Designing a nanobody against a Methanothrix DUF4258 protein

The surface covered by the starting nanobody was a helix and several neighbouring loops, where aromatic and charged side chains lay close together. It belonged to the target, a DUF4258 domain-containing protein from Methanothrix. Every structure and every effect on binding described here was computed, not measured.

Target sequence: MSESPCPFSLQESLFGFKRSPFMPEELIRAMRSLILQGRIAFTDHARIRMFERCIESNAVIDLILKGEIIERYTESTPCPSALILGPIENHACHVVAALCRDRVKIITVYWPDEEEWLDSRKRRCK

Starting binder: QVQLQESGGGLVQAGGSLRLSCAASGNIFATKKMGWYRQAPGKEREFVAGINRNRELIADSVKGRFTISRDNAKNTVYLQMNSLKPEDTAVYYCAAGKQRTPMNYWGQGTQVTVSS

Folding the sequences together gives this model.
């Protein structure tokens, strides 16, 4: 429900006629600040997906510290969230993280499917 | 190729215990991670417990009651299930995979039935 169709990949930005309350740089800076203070939590879903994909917590932390936001979900509950792209062991990886008042919550982690993502960055139509 | 053979399922009264075993044969490099999933009738398959490189993960729903261990010499993973409840009734599947692939290998499943 948080992702949009290909024509609406920019729905929260200028093209959707609705001002975004967060620029990507502001959002990632806030996440990084909390992470550097140790204010990070992993949901049960994220922990299971990380186990299944052999992804360690420190790799997720490094990805957020060095990666880039490729989608924003400003209307997500309970906290605004973003899809962050970065490499883990030379493979493109996606992390969905929420910026909550007191911490960053890791919602899920996965290897993007080439059938669903172009260059790991843009959702494919259809 | 990897073959996974589950054993240890059966009927047990609530409060009882069972120990499931999953022996892996074939390409041991395809068993860098192993785990247990379960599926009750009409429900989606869910993760129960897993082990890789000496790290364990236990699902919150069974934490404190189930434990997982691995005997590397036998390529066997064990699920110790204590304090069983009727809601633990399900087919339990062993799964295995390489480090960065999905769980690509699955056993045939073993039935666990917990009577009240």
């Amino acid at each position: 429900m948080s992702e949009s169709p290909c024509p609406f990949s920019l729905q929260e930005s200028l093209f959707g006629f609705k001002r975004s309350p967060f620029m990507p740089e502001e959002l990632i800076r806030a996440m990084r600040s909390l992470i550097l203070q140790g204010r990070i939590a992993f949901t049960d879903h994220a922990r299971i997906r990380m186990f299944e994909r052999c992804i360690e917590s420190n790799a997720v932390i490094d990805l957020i510290l060095k990666g880039e936001i490729i989608e924003r979900y400003t209307e997500s509950t309970p906290c605004p969230s973003a899809l962050i792209l970065g490499p883990i062991e030379n493979h493109a990886c996606h992390v969905v993280a929420a910026l909550c008042r007191d911490r960053v919550k890791i919602i899920t982690v996965y290897w993007p499917d080439e059938e669903e993502w172009l260059d790991s960055r843009k959702r494919r139509c259809k | 190729q990897v073959q996974l053979q589950e054993s240890g399922g059966g009927l047990v009264q609530a409060g009882g215990s069972l120990r499931l075993s999953c022996a892996a044969s074939g390409n041991i490099f395809a068993t860098k991670k192993m785990g247990w999933y379960r599926q009750a009738p009409g429900k989606e398959r869910e993760f129960v417990a897993g082990i890789n490189r000496n790290r364990e993960l236990i699902a919150d729903s069974v934490k404190g009651r189930f434990t997982i261990s691995r005997d590397n010499a036998k390529n066997t993973v064990y699920l110790q299930m204590n304090s069983l409840k009727p809601e633990d009734t399900a087919v339990y599947y062993c799964a295995a995979g390489k480090q960065r692939t999905p769980m690509n290998y699955w056993g045939q499943g073993t039935q666990v039935t917990v009577s009240s």

Residues are numbered sequentially along each chain, not by an antibody scheme. All mutations were in the binder, and each variant was built on and compared with the incumbent, the best design so far.

1. M103->R replaced a CDR3 methionine that rested against target F51. Carrying it, the binder was predicted to attach less firmly, and the incumbent stayed. No reliable bound arrangement emerged, so contacts could not explain the loss.

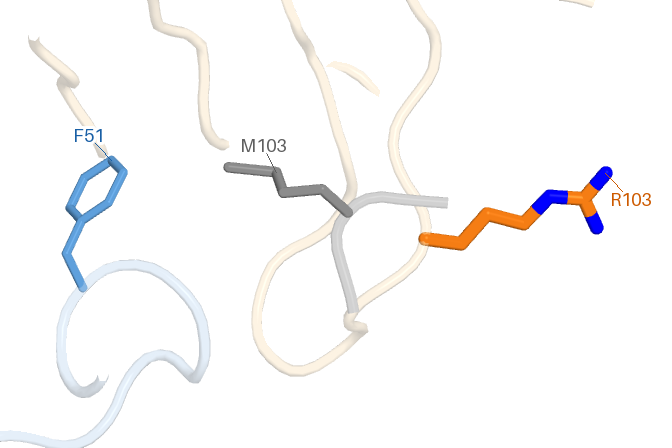
M103->R beside target F51, with the old side chain in gray, the new one in orange and the target in blue. Here and below, any dashes link polar atoms that lie close in one sampled model; the text follows the consensus of the predictions, so the two can differ.

2. N52->R changed a CDR2 asparagine that also touched target F51. It rendered the binder stickier in the model and was kept. The arginine still met F51, reached target C54 and formed a salt bridge with target E56. Its length and positive charge probably suited this acidic loop.

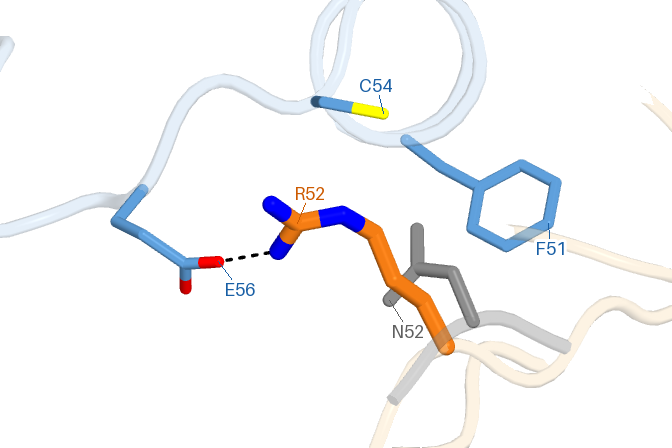
N52->R with target F51, C54 and E56.

3. R52->D + L57->G + R100->E altered that arginine, a CDR2 leucine lying on target R47, I48 and F51, and a CDR3 arginine engaging target E89, H91 and W111. Once these were in the sequence, predicted affinity was far lower, and they were dropped. The binder could not be placed with confidence. Repulsion from target glutamates and lost leucine packing were plausible, inseparable causes.

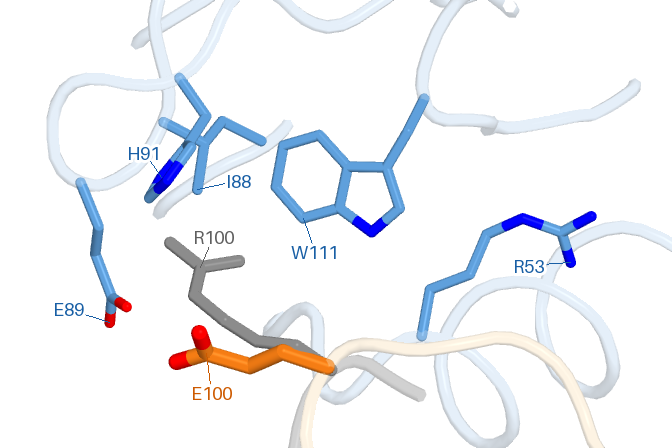
R100->E with target R53, I88, E89, H91 and W111.

4. R55->Y replaced a CDR2 arginine that only grazed target E56. The variant was predicted to attach about as firmly, so R55 stayed. The tyrosine leaned on target F51 while binder R100 lost its salt bridge to target E89, perhaps an even trade.

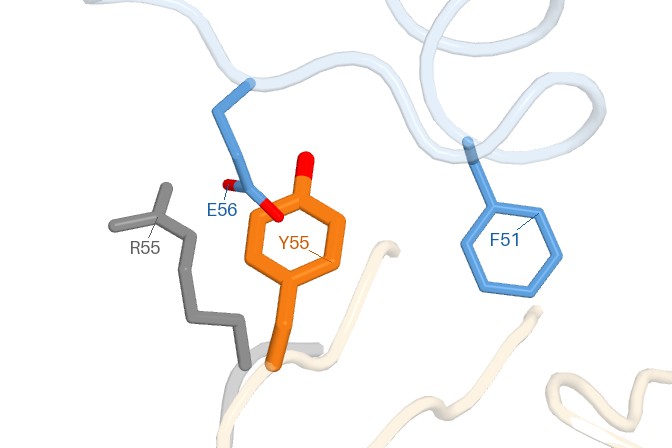
R55->Y with target F51 and E56.

5. I51->E + A59->G + R100->L changed CDR2 residues that brushed target F51 and D44, respectively, and the arginine engaging target E89, H91 and W111. The set made the modelled binder far less sticky and was discarded. L100 retained only target H91, the new glutamate still hardly reached the target, and G59 had no stable contact. Losing the arginine's interactions may have mattered, but no mutation was isolated.

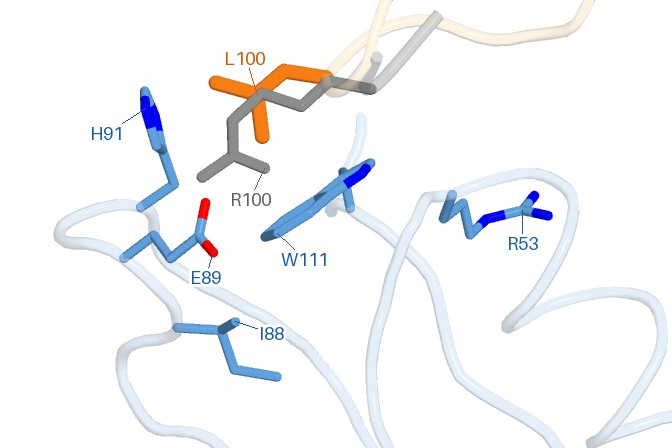
R100->L with target R53, I88, E89, H91 and W111.

6. K33->Y replaced a CDR1 lysine that touched target F51 and C54 and hydrogen-bonded to the backbone of target E52. With it in place, computed affinity was higher, and this variant became the incumbent. The ring settled against F51 and E52 and the binder shifted, gaining backbone hydrogen bonds that linked its R52 to target F51 and its Q99 to target W111. Aromatic packing and the new fit apparently outweighed contacts lost by binder F47, L57 and D60.

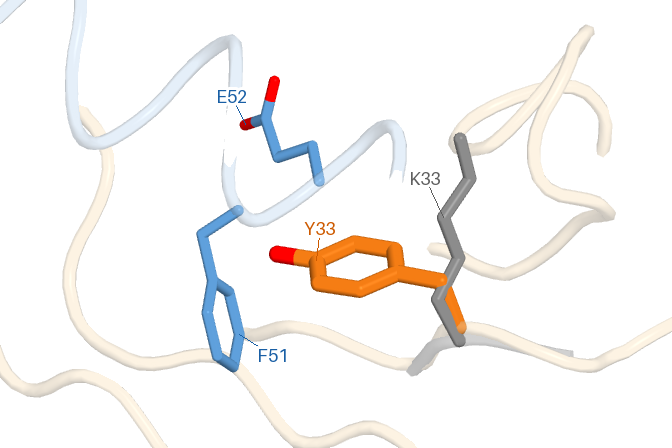
K33->Y with target F51 and E52, the old binder overlaid on the new pose.

7. N104->Y changed a CDR3 residue with no lasting target contact. Carrying it, the binder was expected to hold less firmly, and N104 stayed. The tyrosine packed against and hydrogen-bonded to target E52, but binder P102 left target E52 and R53. The added bulk may have displaced the loop.

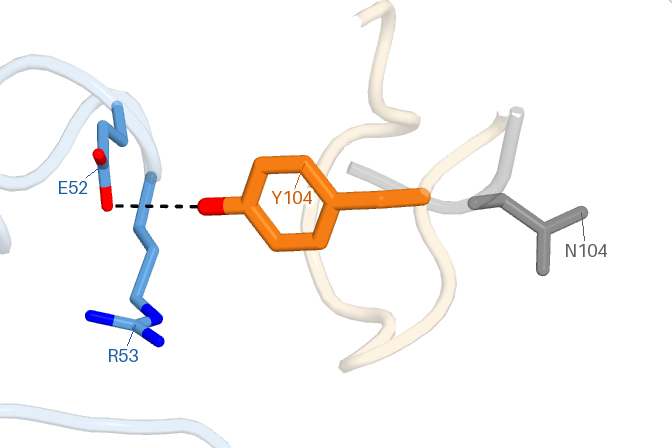
N104->Y with target E52 and R53.

8. T101->S trimmed another CDR3 residue without a steady partner. It left the modelled binder about as sticky and was not adopted. Serine found no partner either, suggesting that the missing methyl group had contributed little.

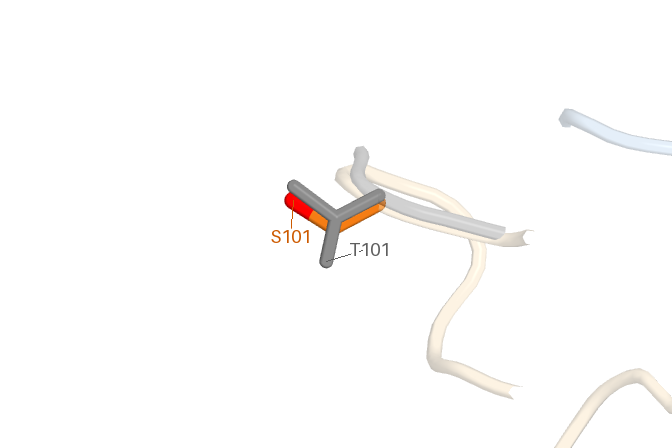
T101->S, with no target residue near enough to draw.

9. P102->S replaced the CDR3 proline lying against target E52 and R53. Once it was introduced, predicted affinity was far lower, and proline stayed. Serine only skimmed target R53 and W111, and the salt bridge from binder R52 to target E56 disappeared. Proline restricts the backbone, so it probably helped shape the loop.

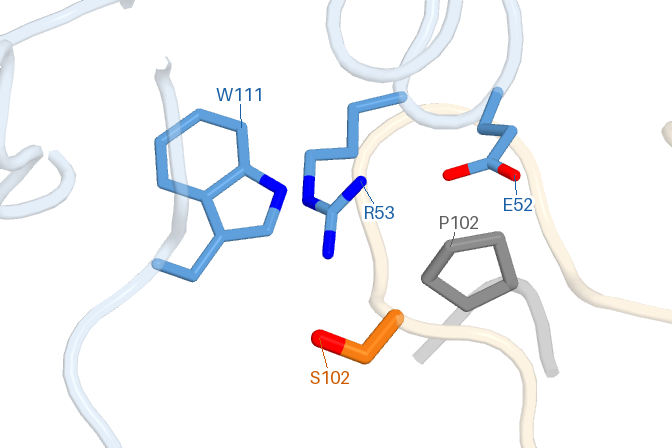
P102->S with target E52, R53 and W111.

10. P102->D put an acid in place of that same proline beside target E52 and R53. The binder was predicted to attach far less firmly, and the mutation was dropped. Aspartate formed a salt bridge with R53, yet binder Q99 lost its hydrogen bond to target W111, as it had with serine. A charge pair seemingly could not replace proline's shape.

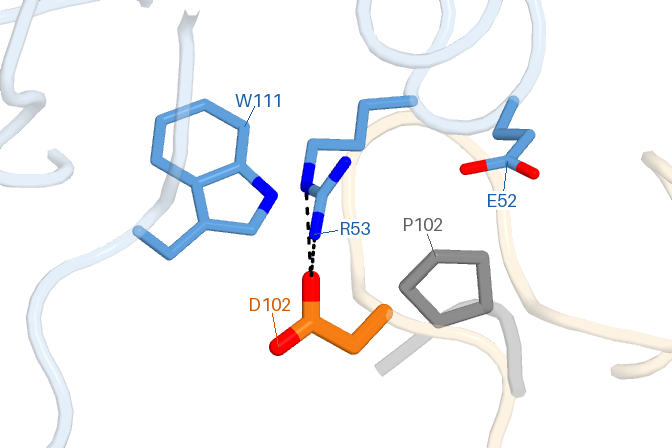
P102->D with target E52, R53 and W111.

11. Q99->L changed the CDR3 glutamine that touched target C54 and made a backbone hydrogen bond with target W111. It rendered the binder less sticky in the calculation, so Q99 remained. Leucine made no persistent contact, and binder P102 slipped off target E52 and R53. A polar side chain probably seated this loop better.

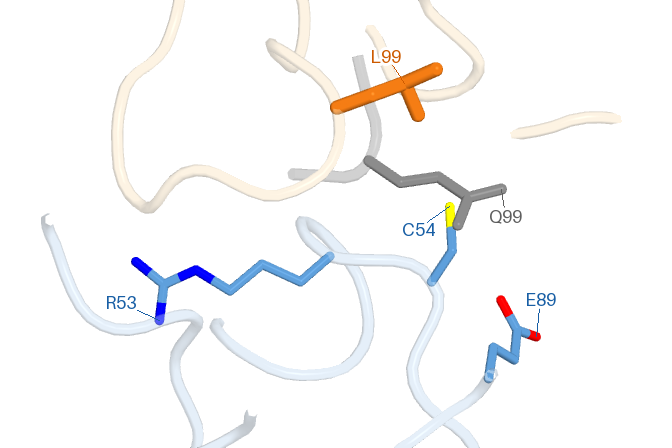
Q99->L with target R53, C54 and E89.

12. Y33->G removed the ring resting on target F51 and E52. With glycine there, computed affinity was far lower, and Y33 was retained. Glycine had no steady hold on the target, and binder R55, Q99 and P102 also lost contacts. The ring thus appeared to support the fit well beyond its own position.

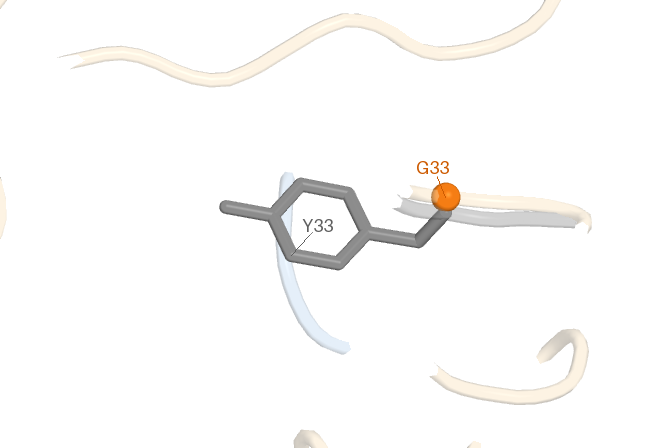
Y33->G, the old binder overlaid on the new pose, with no target residue near enough to draw.

13. R52->I replaced the arginine that lay along target F51 and C54, bonded to the F51 backbone and paired with target E56. Carrying it, the binder was expected to attach far less firmly, and R52 stayed. Isoleucine preserved only the packing against F51, presumably because it lacked both the reach and the charged, hydrogen-bonding tip.

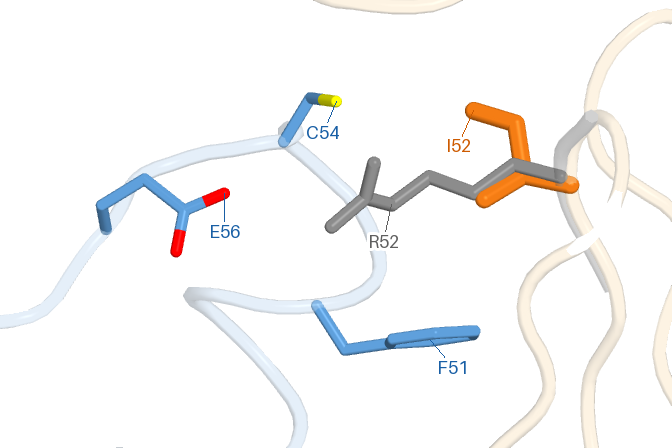
R52->I with target F51, C54 and E56.

14. R100->H changed the arginine then hydrogen-bonded to target H91 and packed against it and target W111. This made the modelled binder less sticky and was rejected. Histidine touched both residues and hydrogen-bonded to target E89, but binder Q99 and P102 lost contacts. The cost may therefore have arisen elsewhere in CDR3.

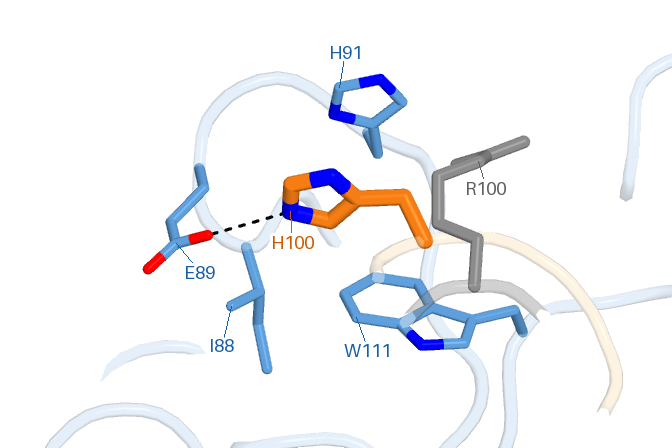
R100->H with target I88, E89, H91 and W111.

15. G97->L + R100->F + M103->R changed a CDR3 glycine without stable contacts, the arginine on target H91 and W111, and a methionine now resting on target E52. Once these were in the sequence, predicted affinity was higher, and all were kept. L97 packed against target E52 and R53, F100 lay on target E89, H91 and W111, and R103 formed salt bridges with target D113 and E115. Added packing and charge pairing probably helped, though no single mutation could be credited. M103->R had lost alone in the starting binder, so its effect may have depended on its surroundings.

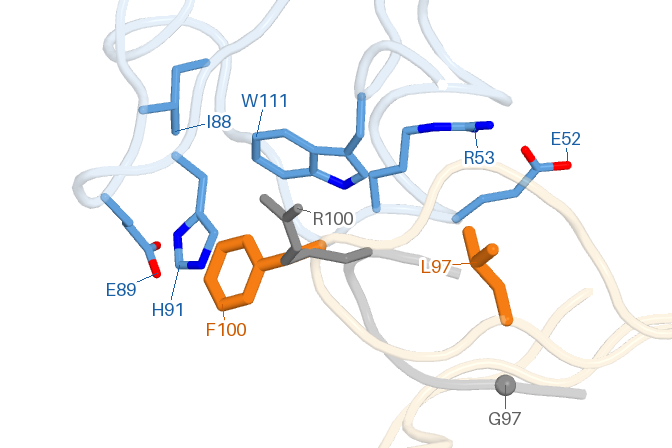
R100->F + G97->L with target E52, R53, I88, E89, H91 and W111.

16. Q99->R + F100->Y + T101->S altered the glutamine touching target C54 and bonded to the target R53 backbone, the phenylalanine on target E89, H91 and W111, and a threonine grazing W111. The variant was predicted to attach with about equal firmness, and the incumbent stayed. R99 exchanged the glutamine's contacts for a salt bridge with E89, Y100 kept the ring's packing and hydrogen-bonded to E89, and S101 remained marginal. Gains and losses may have cancelled.

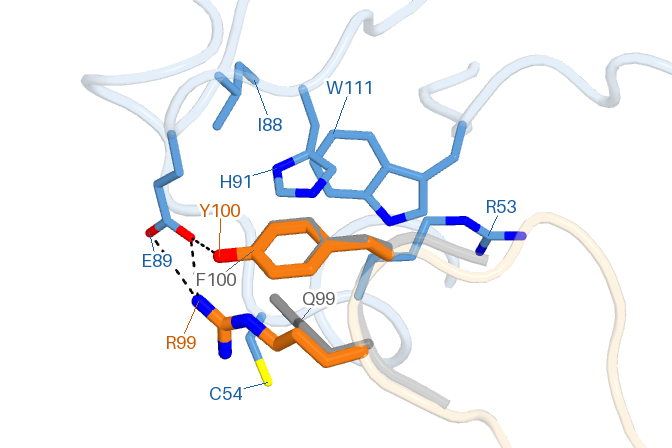
F100->Y + Q99->R with target R53, C54, I88, E89, H91 and W111.

The best design was variant 15, carrying K33->Y + N52->R + G97->L + R100->F + M103->R. It was predicted to bind far better than the start, with a confidently modelled interface.

Final binder: QVQLQESGGGLVQAGGSLRLSCAASGNIFATKYMGWYRQAPGKEREFVAGIRRNRELIADSVKGRFTISRDNAKNTVYLQMNSLKPEDTAVYYCAALKQFTPRNYWGQGTQVTVSS

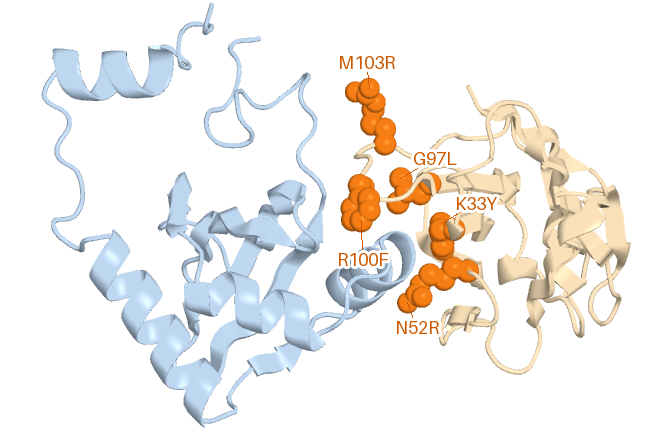
The whole final complex, with the target in pale blue, the binder in pale orange and side chains that differ from the start as orange spheres.

The predictions favored a binder gathered around target F51 and E52, with an aromatic ring at binder position 33 and a long, hydrogen-bonding arginine at 52. In the final model, binder R52 held the F51 backbone while binder R55 supplied the salt bridge to target E56. Binder F47 and L57 covered target I48, and binder Y37 hydrogen-bonded to target E52.

In CDR3, the predictions favored a polar residue at 99 and proline at 102. They also favored, as a set, leucine at 97, phenylalanine at 100 against target H91 and W111, and arginine at 103 facing target D113 and E115. They disfavored stripping the ring from 33, shortening 52 to a hydrophobe, replacing P102, adding tyrosine at 104, and the combinations that introduced acids near this glutamate-rich surface. A new hydrogen bond or salt bridge was no assurance of better predicted binding when neighbouring contacts were lost.